# Nanobody swaps against a helix-hairpin-helix protein

The target is a helix-hairpin-helix domain-containing protein from an Alphaproteobacteria bacterium.

Target sequence: MNVGRVILFSLALGAAGLPQWAAAAPAQTATKKIVDINSASESDLEQLQGIGPMMAKKIIQGRPYKGRDELVRRKIIPASAYGPIKDHVIARHST

Starting nanobody: QVQLVESGGGLVQAGGSLRLSCAASGSLSSDHIMGWYRQAPGKQRELVAAISYSGLTYYADSVKGRFTLSRDNAKNTVYLQMNSLKPEDTAVYYCNVEDEPDYWGQGTQVTVSS

Backbone model:
């Protein structure tokens, strides 16, 4: 007679495989994108290292910027927060 | 002192392609960002695309999918490949280096005829 021990490999662990591919997908979040401090959304600003909701709001409130260095020169953010993001931001010039 | 030399502009029919180049001479910081602005007659100058030394990029919505910015760090040169050109892309294109201070090219004319 056939012994249908199908129960042993039932779906109990099948979900483990799916989350592993989903975890690999976050590696695609290593973005190669520069953020424009004159137009970016609050949520995009919060993607910058060390920029939380309070700093993001201060950046928005201080617009427009003529250069990214104004973030420090105008005391919008501390100098310690600027160094890590300096090459991840631009101040889009408009005439 | 940094000098910028732009080339590759010209006249092209709609749907055509051009490649602009901008070579920077002199010393640049490792934090500099190179890119392209454009200004059409009677319009404000707009940022088209920018690229950091490490390869981070920005594209204006009006050019996404049509323009590609790349860089050759050994030559401090950036290239703007412009495909599927439209008459509205007609402008003077300016190379820009955002550093401290900023540096600007003299501009190269791009004309897209219909």
């Amino acid at each position: 007679m056939n012994v249908g021990r199908v129960i042993l490999f039932s779906l109990a662990l099948g979900a483990a495989g799916l989350p592993q591919w989903a975890a690999a997908a976050p590696a695609q979040t290593a973005t190669k994108k520069i953020v424009d401090i004159n137009s970016a959304s609050e949520s995009d600003l919060e993607q910058l290292q060390g920029i939380g909701p309070m700093m993001a709001k201060k950046i928005i409130q201080g617009r427009p910027y003529k250069g990214r260095d104004e973030l420090v020169r105008r005391k919008i953010i501390p100098a310690s927060a600027y160094g890590p993001i300096k090459d991840h931001v631009i101040a889009r010039h408009s005439t | 002192q940094v000098q910028l030399v732009e080339s590759g502009g010209g006249l092209v029919q709609a749907g055509g392609s051009l490649r602009l180049s901008c070579a920077a001479s002199g010393s640049l910081s490792s934090d500099h960002i190179m890119g392209w602005y454009r200004q059409a007659p009677g319009k404000q100058r707009e940022l088209v695309a920018a690229i950091s030394y490490s390869g981070l990029t920005y594209y204006a919505d009006s050019v996404k999918g049509r323009f590609t910015l790349s860089r050759d760090n050994a030559k401090n040169t950036v290239y703007l490949q412009m495909n599927s050109l439209k008459p509205e892309d007609t402008a003077v294109y300016y190379c820009n280096v955002e550093d401290e201070p900023d540096y600007w090219g003299q501009g190269t004319q791009v004309t897209v005829s219909s």

Every structure and binding outcome below is computed, with no experiment behind it. Residues are numbered straight along each chain.

## Glu98Asp

Glu98 sits in CDR3 of the nanobody, where it rests against the target's Arg68. The swap keeps the negative charge but shortens the side chain. Does the Glu98Asp design lose affinity for the target?

Result: No, it is predicted to gain affinity, and it becomes the parent. Asp98 forms a salt bridge with Arg68, and its backbone hydrogen-bonds to the same residue. The binder's Ile33 now touches Arg68 too. The shorter acid probably suits the space beside this arginine better.

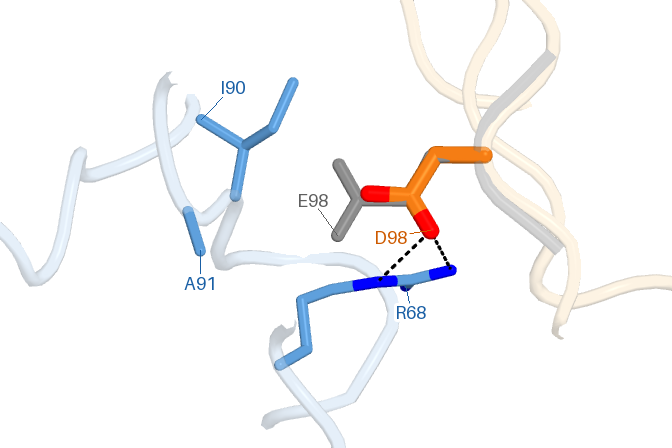
Glu98Asp beside target residues Arg68, Ile90 and Ala91, with the old side chain in gray, the new one in orange and the target in blue. These views use one predicted model apiece and draw its polar contacts as dashes; the description keeps to bonds found in a majority of the models.

## Ile33His

Ile33, in CDR1, makes greasy contact with the target's Ile34 and also lies against Arg68. Histidine brings a polar ring instead. Compare the Ile33His design with the parent: which is expected to bind more tightly?

Result: Neither; the two look equivalent in the predictions, and the parent stays. His33 keeps both contacts, reaches Asp87 and Ile90, and adds hydrogen bonds to Arg68 and to the backbone of Val89. The new polar contacts may simply offset the loss of a greasy side chain.

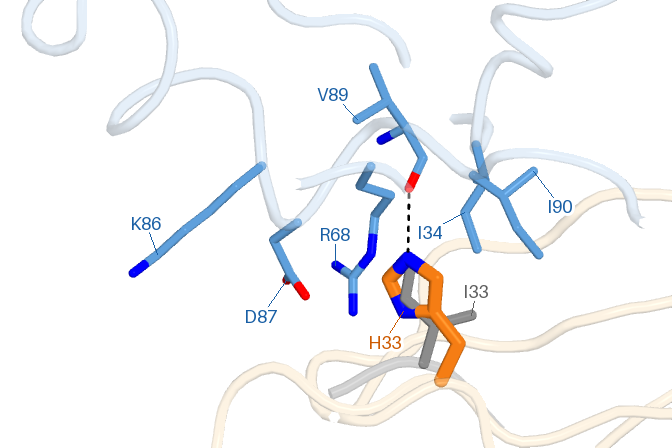
Ile33His among target residues Ile34, Arg68, Lys86, Asp87, Val89 and Ile90.

## Ala50Trp and Asp99Asn

Two swaps arrive together. Ala50, in CDR2, lightly contacts the target's Ile34 and Ile90; Asp99, in CDR3, just reaches Arg68. One swap adds a large aromatic ring, the other removes a negative charge. True or false: the pair strengthens predicted binding?

Result: False; predicted binding gets much weaker, and the parent stays. The model gives no trustworthy placement, so there are no new contacts to read. Tryptophan's bulk is a plausible problem where alanine sat, but the pair can't be separated here.

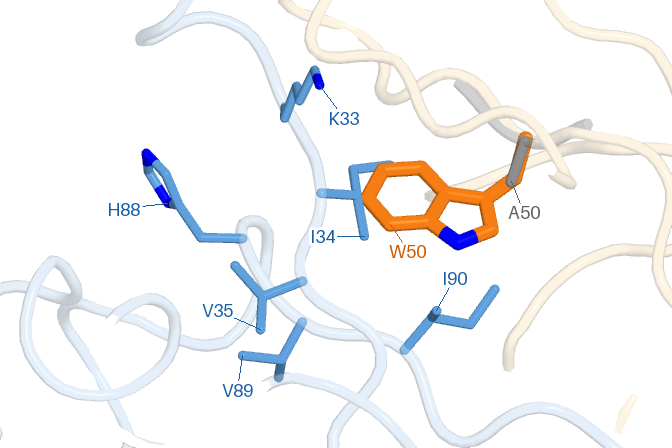
Ala50Trp laid onto the earlier design's pose, near target residues Lys33, Ile34, Val35, His88, Val89 and Ile90.

## Ile33Met and Ile51Glu

Ile33 touches the target's Ile34 and Arg68, while Ile51 in CDR2 has only a glancing contact with Ile34. Methionine stays greasy; glutamate puts a charge where a greasy residue was. Assess whether this design is likely to gain or lose affinity.

Result: Likely to lose affinity, and by a large margin in the predictions. The parent stays, and the binding pose is too uncertain to interpret. A charged side chain next to Ile34 is a reasonable suspect, though the methionine may contribute.

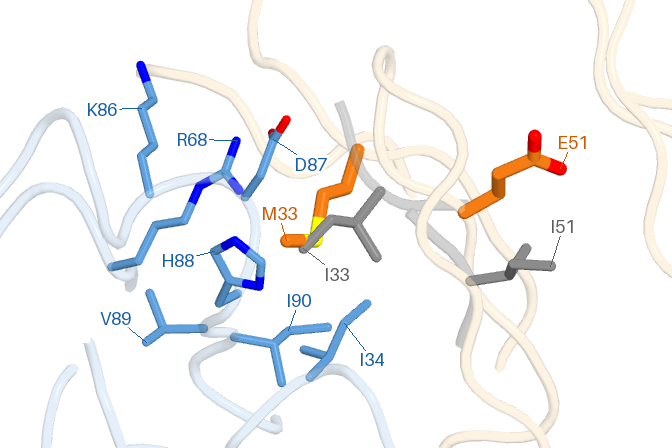
Ile33Met and Ile51Glu near target residues Ile34, Arg68, Lys86, Asp87, His88, Val89 and Ile90.

## Ser52Glu and Thr57Ser

Both residues belong to CDR2. Ser52 lies at the edge of contact with the target's Ile34 and Asp87. Thr57 pairs backbone to backbone with Lys32 and Ile34. Is the binder improved by swapping in Glu52 and Ser57?

Result: It appears not; predicted binding worsens sharply, and the parent stays. No reliable pose emerges. Glu52 would bring a second negative charge close to Asp87, which may hurt, but the effect of Ser57 can't be told apart from it.

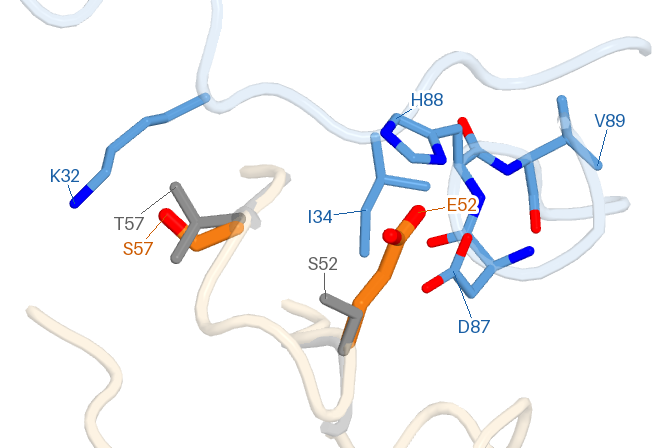
Ser52Glu and Thr57Ser laid onto the earlier design's pose, near target residues Lys32, Ile34, Asp87, His88 and Val89.

## Ala50Lys

Here Ala50, with its light contacts to the target's Ile34 and Ile90, changes alone. Lysine is long and positively charged. Does the Ala50Lys design lose affinity for the target?

Result: Yes, a large loss is predicted, and the parent stays. Again the model can't settle on a pose. Lysine and tryptophan differ in charge but are both far larger than alanine, so size is the simplest shared explanation, with the caveat that tryptophan was tried alongside another swap.

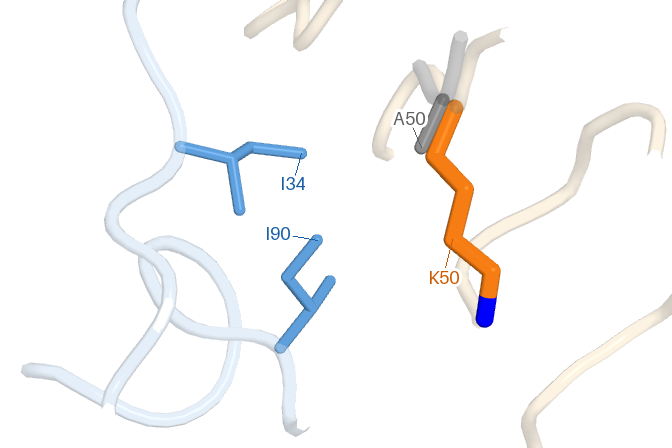
Ala50Lys near target residues Ile34 and Ile90.

## Ile51Phe and Ser54Leu

Ile51 grazes the target's Ile34, and Ser54, also in CDR2, comes near Asp87. Both replacements are larger and greasy. Compare this design with the parent: which is expected to bind more tightly?

Result: The parent does, by a wide margin in the predictions, so it stays. No dependable contacts can be listed for Phe51 or Leu54. Leucine offers nothing polar to Asp87, and phenylalanine needs more room than isoleucine; either could be at fault.

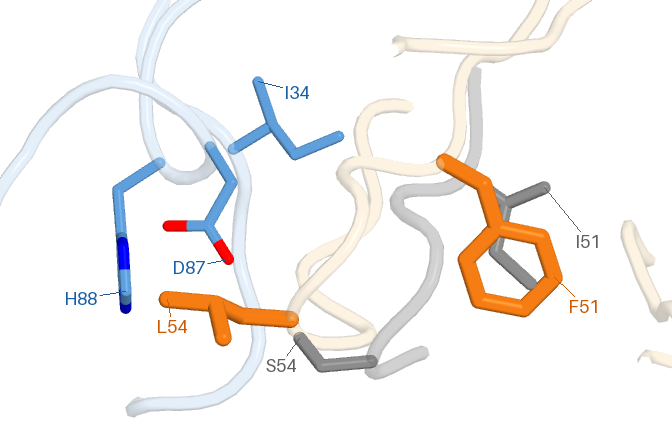
Ile51Phe and Ser54Leu laid onto the earlier design's pose, near target residues Ile34, Asp87 and His88.

## Ser52Val

Ser52 returns, this time alone. Its slight contacts are with the target's Ile34 and Asp87, and valine replaces its hydroxyl with a greasy, somewhat bulkier group. True or false: Ser52Val strengthens predicted binding?

Result: False; predicted binding becomes far weaker, and the parent stays. The pose is not resolved with any confidence. Valine carries no charge, so repulsion from Asp87 can't explain every failure at this position. Serine's small size or polarity may matter.

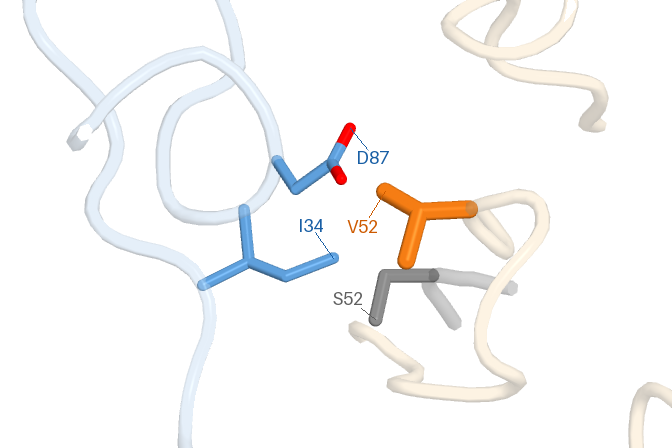
Ser52Val near target residues Ile34 and Asp87.

## Glu100Arg

Glu100, in CDR3, forms a salt bridge with the target's Lys86 and a hydrogen bond with Tyr82. It also lies against Asp69, a residue of like charge. Arginine reverses the charge. Assess whether this design is likely to gain or lose affinity.

Result: Likely to lose affinity, with a large predicted drop; the parent stays. The model finds no convincing pose. Arginine would ease the clash of charges with Asp69 but would repel Lys86, and the second effect probably outweighs the first.

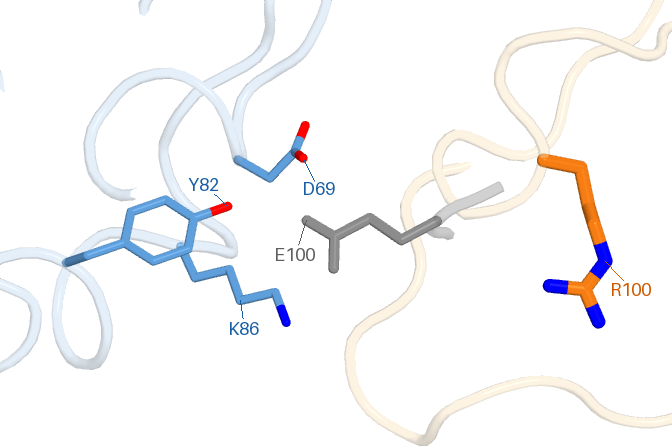
Glu100Arg laid onto the earlier design's pose, near target residues Asp69, Tyr82 and Lys86.

## Glu100Asp

The same glutamate, with its ties to the target's Lys86 and Tyr82, now becomes aspartate. The charge stays and the side chain gets shorter, just as at position 98. Is this binder improved by Glu100Asp?

Result: It appears not; predicted binding falls steeply, and the parent stays. No pose can be trusted. Since the charge is unchanged, the likely reason is reach: aspartate may be too short to serve Lys86 and Tyr82.

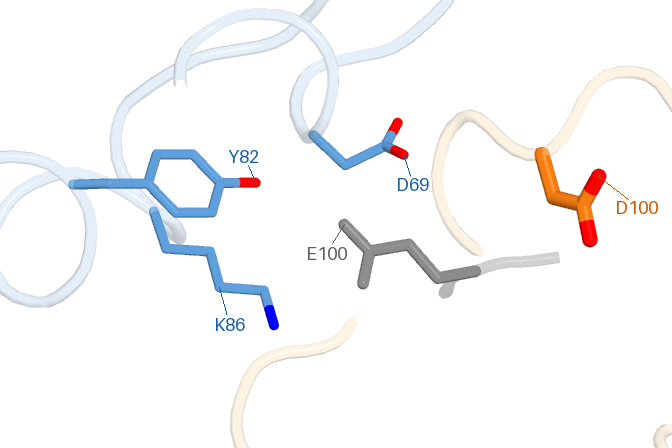
Glu100Asp laid onto the earlier design's pose, near target residues Asp69, Tyr82 and Lys86.

## Glu100Leu

Leucine is closer to glutamate in size but has no charge, so it can't form the salt bridge with the target's Lys86 or the hydrogen bond with Tyr82. Does the Glu100Leu design lose affinity for the target?

Result: Yes, much affinity is lost in the predictions, and the parent stays. The pose is once more unreliable. Filling the space is apparently not enough; the negative charge seems to be needed too.

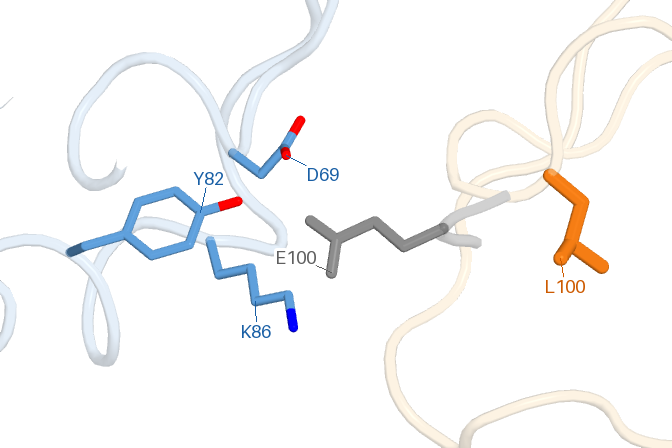
Glu100Leu laid onto the earlier design's pose, near target residues Asp69, Tyr82 and Lys86.

## Asp99Thr

Asp99 lightly touches the target's Arg68. Threonine is similar in size but neutral. Compare the Asp99Thr design with the parent: which is expected to bind more tightly?

Result: The parent does, by a plain margin in the predictions, and it stays. Thr99 holds no steady contact with the target. Elsewhere, Thr57 loses its backbone bond with Lys32, and Asp31 moves away from the like-charged Asp87. Losing a negative charge near Arg68 probably contributes.

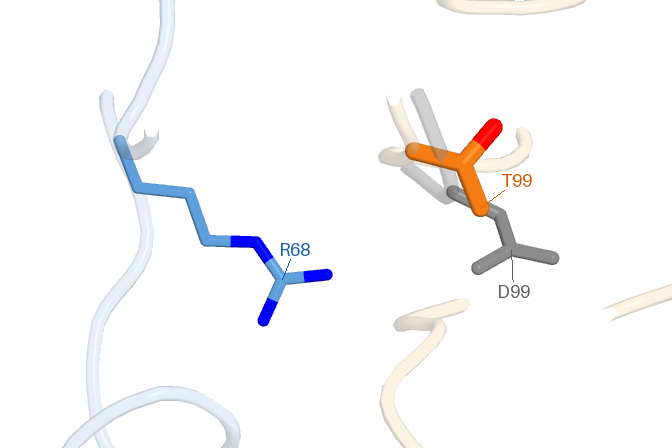
Asp99Thr near target residue Arg68.

## His32Ser

His32, in CDR1, only brushes the target's Arg68. Serine is much smaller and still polar. True or false: His32Ser strengthens predicted binding?

Result: True, predicted binding improves, and this design becomes the parent, carrying Asp98 and Ser32. Ser32 itself still only brushes Arg68. The visible gain is next door, where Glu100 now forms a salt bridge with Arg68 as well. The smaller side chain may leave room for that.

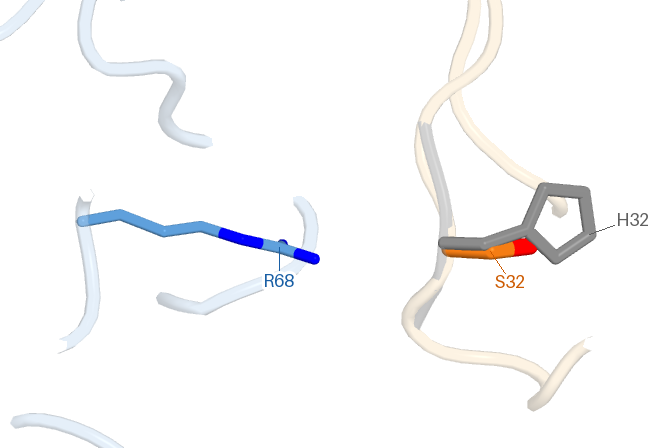
His32Ser near target residue Arg68.

## Leu56Ile

Leu56, in CDR2, lies against the target's Lys32, Ile34 and His88. Isoleucine has the same atoms with a different branching. Assess whether this design is likely to gain or lose affinity.

Result: Likely to lose affinity, with a large predicted drop, so the parent stays. Yet Ile56 keeps all three contacts and adds Lys33, while Leu47 reaches Ile90 and Ser52 reaches Asp87. The contacts don't explain the loss; the changed shape of the side chain is only a guess.

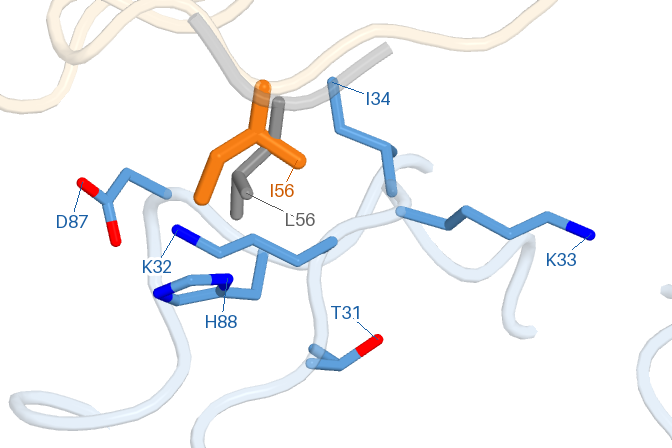
Leu56Ile near target residues Thr31, Lys32, Lys33, Ile34, Asp87 and His88.

## Asp98Glu

This swap restores the starting residue at position 98, now with Ser32 in place. Asp98 holds the target's Arg68 through a salt bridge and a backbone hydrogen bond. Is this binder improved by Asp98Glu?

Result: It appears not; predicted binding worsens greatly, and the parent stays. Glu98 keeps the backbone bond, and its side chain hydrogen-bonds to Arg68's backbone, but the salt bridge is gone. Glu100 also loses its salt bridge with Arg68 and its hydrogen bond with Tyr82. The longer acid seems to disturb this charged cluster.

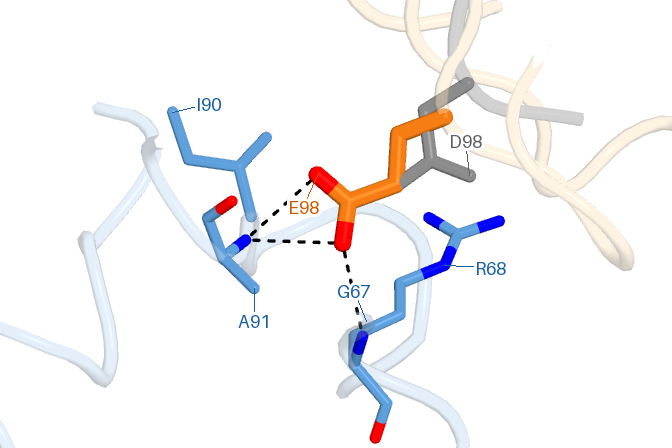
Asp98Glu near target residues Gly67, Arg68, Ile90 and Ala91.

## Leu56Phe

Leu56 is tested again, this time with a larger, aromatic replacement facing the target's Lys32, Ile34 and His88. Does the Leu56Phe design lose affinity for the target?

Result: No, affinity is predicted to hold about level, and the parent stays. Phe56 keeps the old contacts and spreads to Thr31 and Lys33, while Ser52 also touches Asp87. The wider contact brings no predicted benefit, and the contacts don't show why.

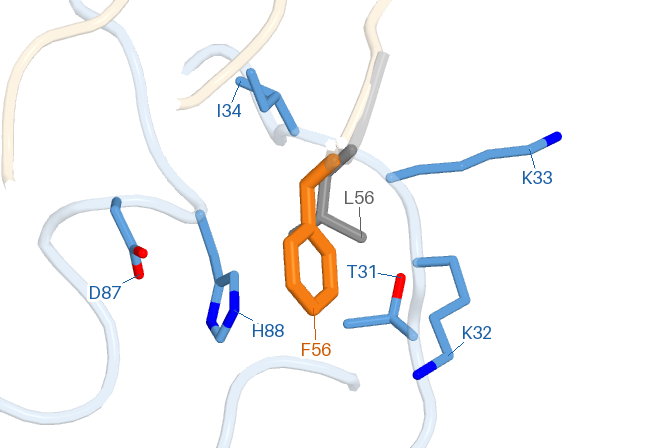
Leu56Phe near target residues Thr31, Lys32, Lys33, Ile34, Asp87 and His88.

## Tyr58Lys and Asp102Glu

Tyr58, in CDR2, has faint contacts with the target's Ile34 and Arg92. Asp102, in CDR3, hydrogen-bonds to His93. One swap introduces a positive charge; the other lengthens an acid. Compare this design with the parent: which is expected to bind more tightly?

Result: The new design does, by a plain predicted margin, and both swaps are carried forward. Lys58 lies against Ile34 and Asp36, while Glu102 keeps the contacts with His93. Ile33 trades Arg68 for Asp87. Lysine's attraction to Asp36 is a likely help, but the two swaps were never tested apart.

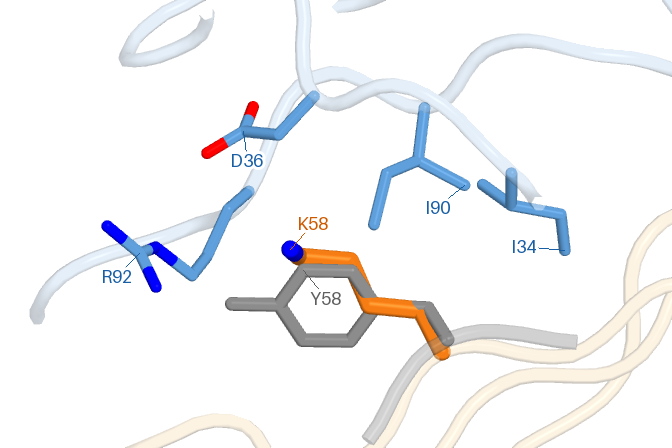
Tyr58Lys near target residues Ile34, Asp36, Ile90 and Arg92.

## The final design

The last parent is the best overall, and is predicted to bind far better than the start. It carries four swaps: His32Ser, Tyr58Lys, Glu98Asp and Asp102Glu.

Final nanobody: QVQLVESGGGLVQAGGSLRLSCAASGSLSSDSIMGWYRQAPGKQRELVAAISYSGLTKYADSVKGRFTLSRDNAKNTVYLQMNSLKPEDTAVYYCNVDDEPEYWGQGTQVTVSS

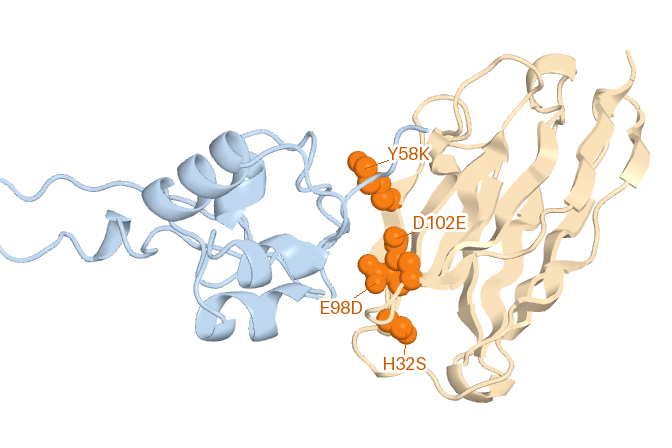
The whole final complex, with the target in pale blue, the binder in pale orange and the side chains that differ from the start as orange spheres.

## What this target wants from a binder

The predictions favor acids facing the target's basic patch, each of the right length. Position 98 wants the short aspartate against Arg68; position 100 wants the longer glutamate, which reaches Arg68, Lys86 and Tyr82. Asp31 also pairs with Lys86, though it was never varied. Asp99 looks better than threonine, and serine better than histidine at position 32.

Around the target's Ile34, position 33 accepts isoleucine or histidine, and position 56 accepts leucine or phenylalanine but not isoleucine. Keep position 50 small and leave Ser52 alone. Changes at 51 and 54 look risky, but were only tried in combinations. Lys58, near Asp36, and Glu102, on His93, are favored as a pair. Tyr37 and Trp104 also rest on His93 and remain untested.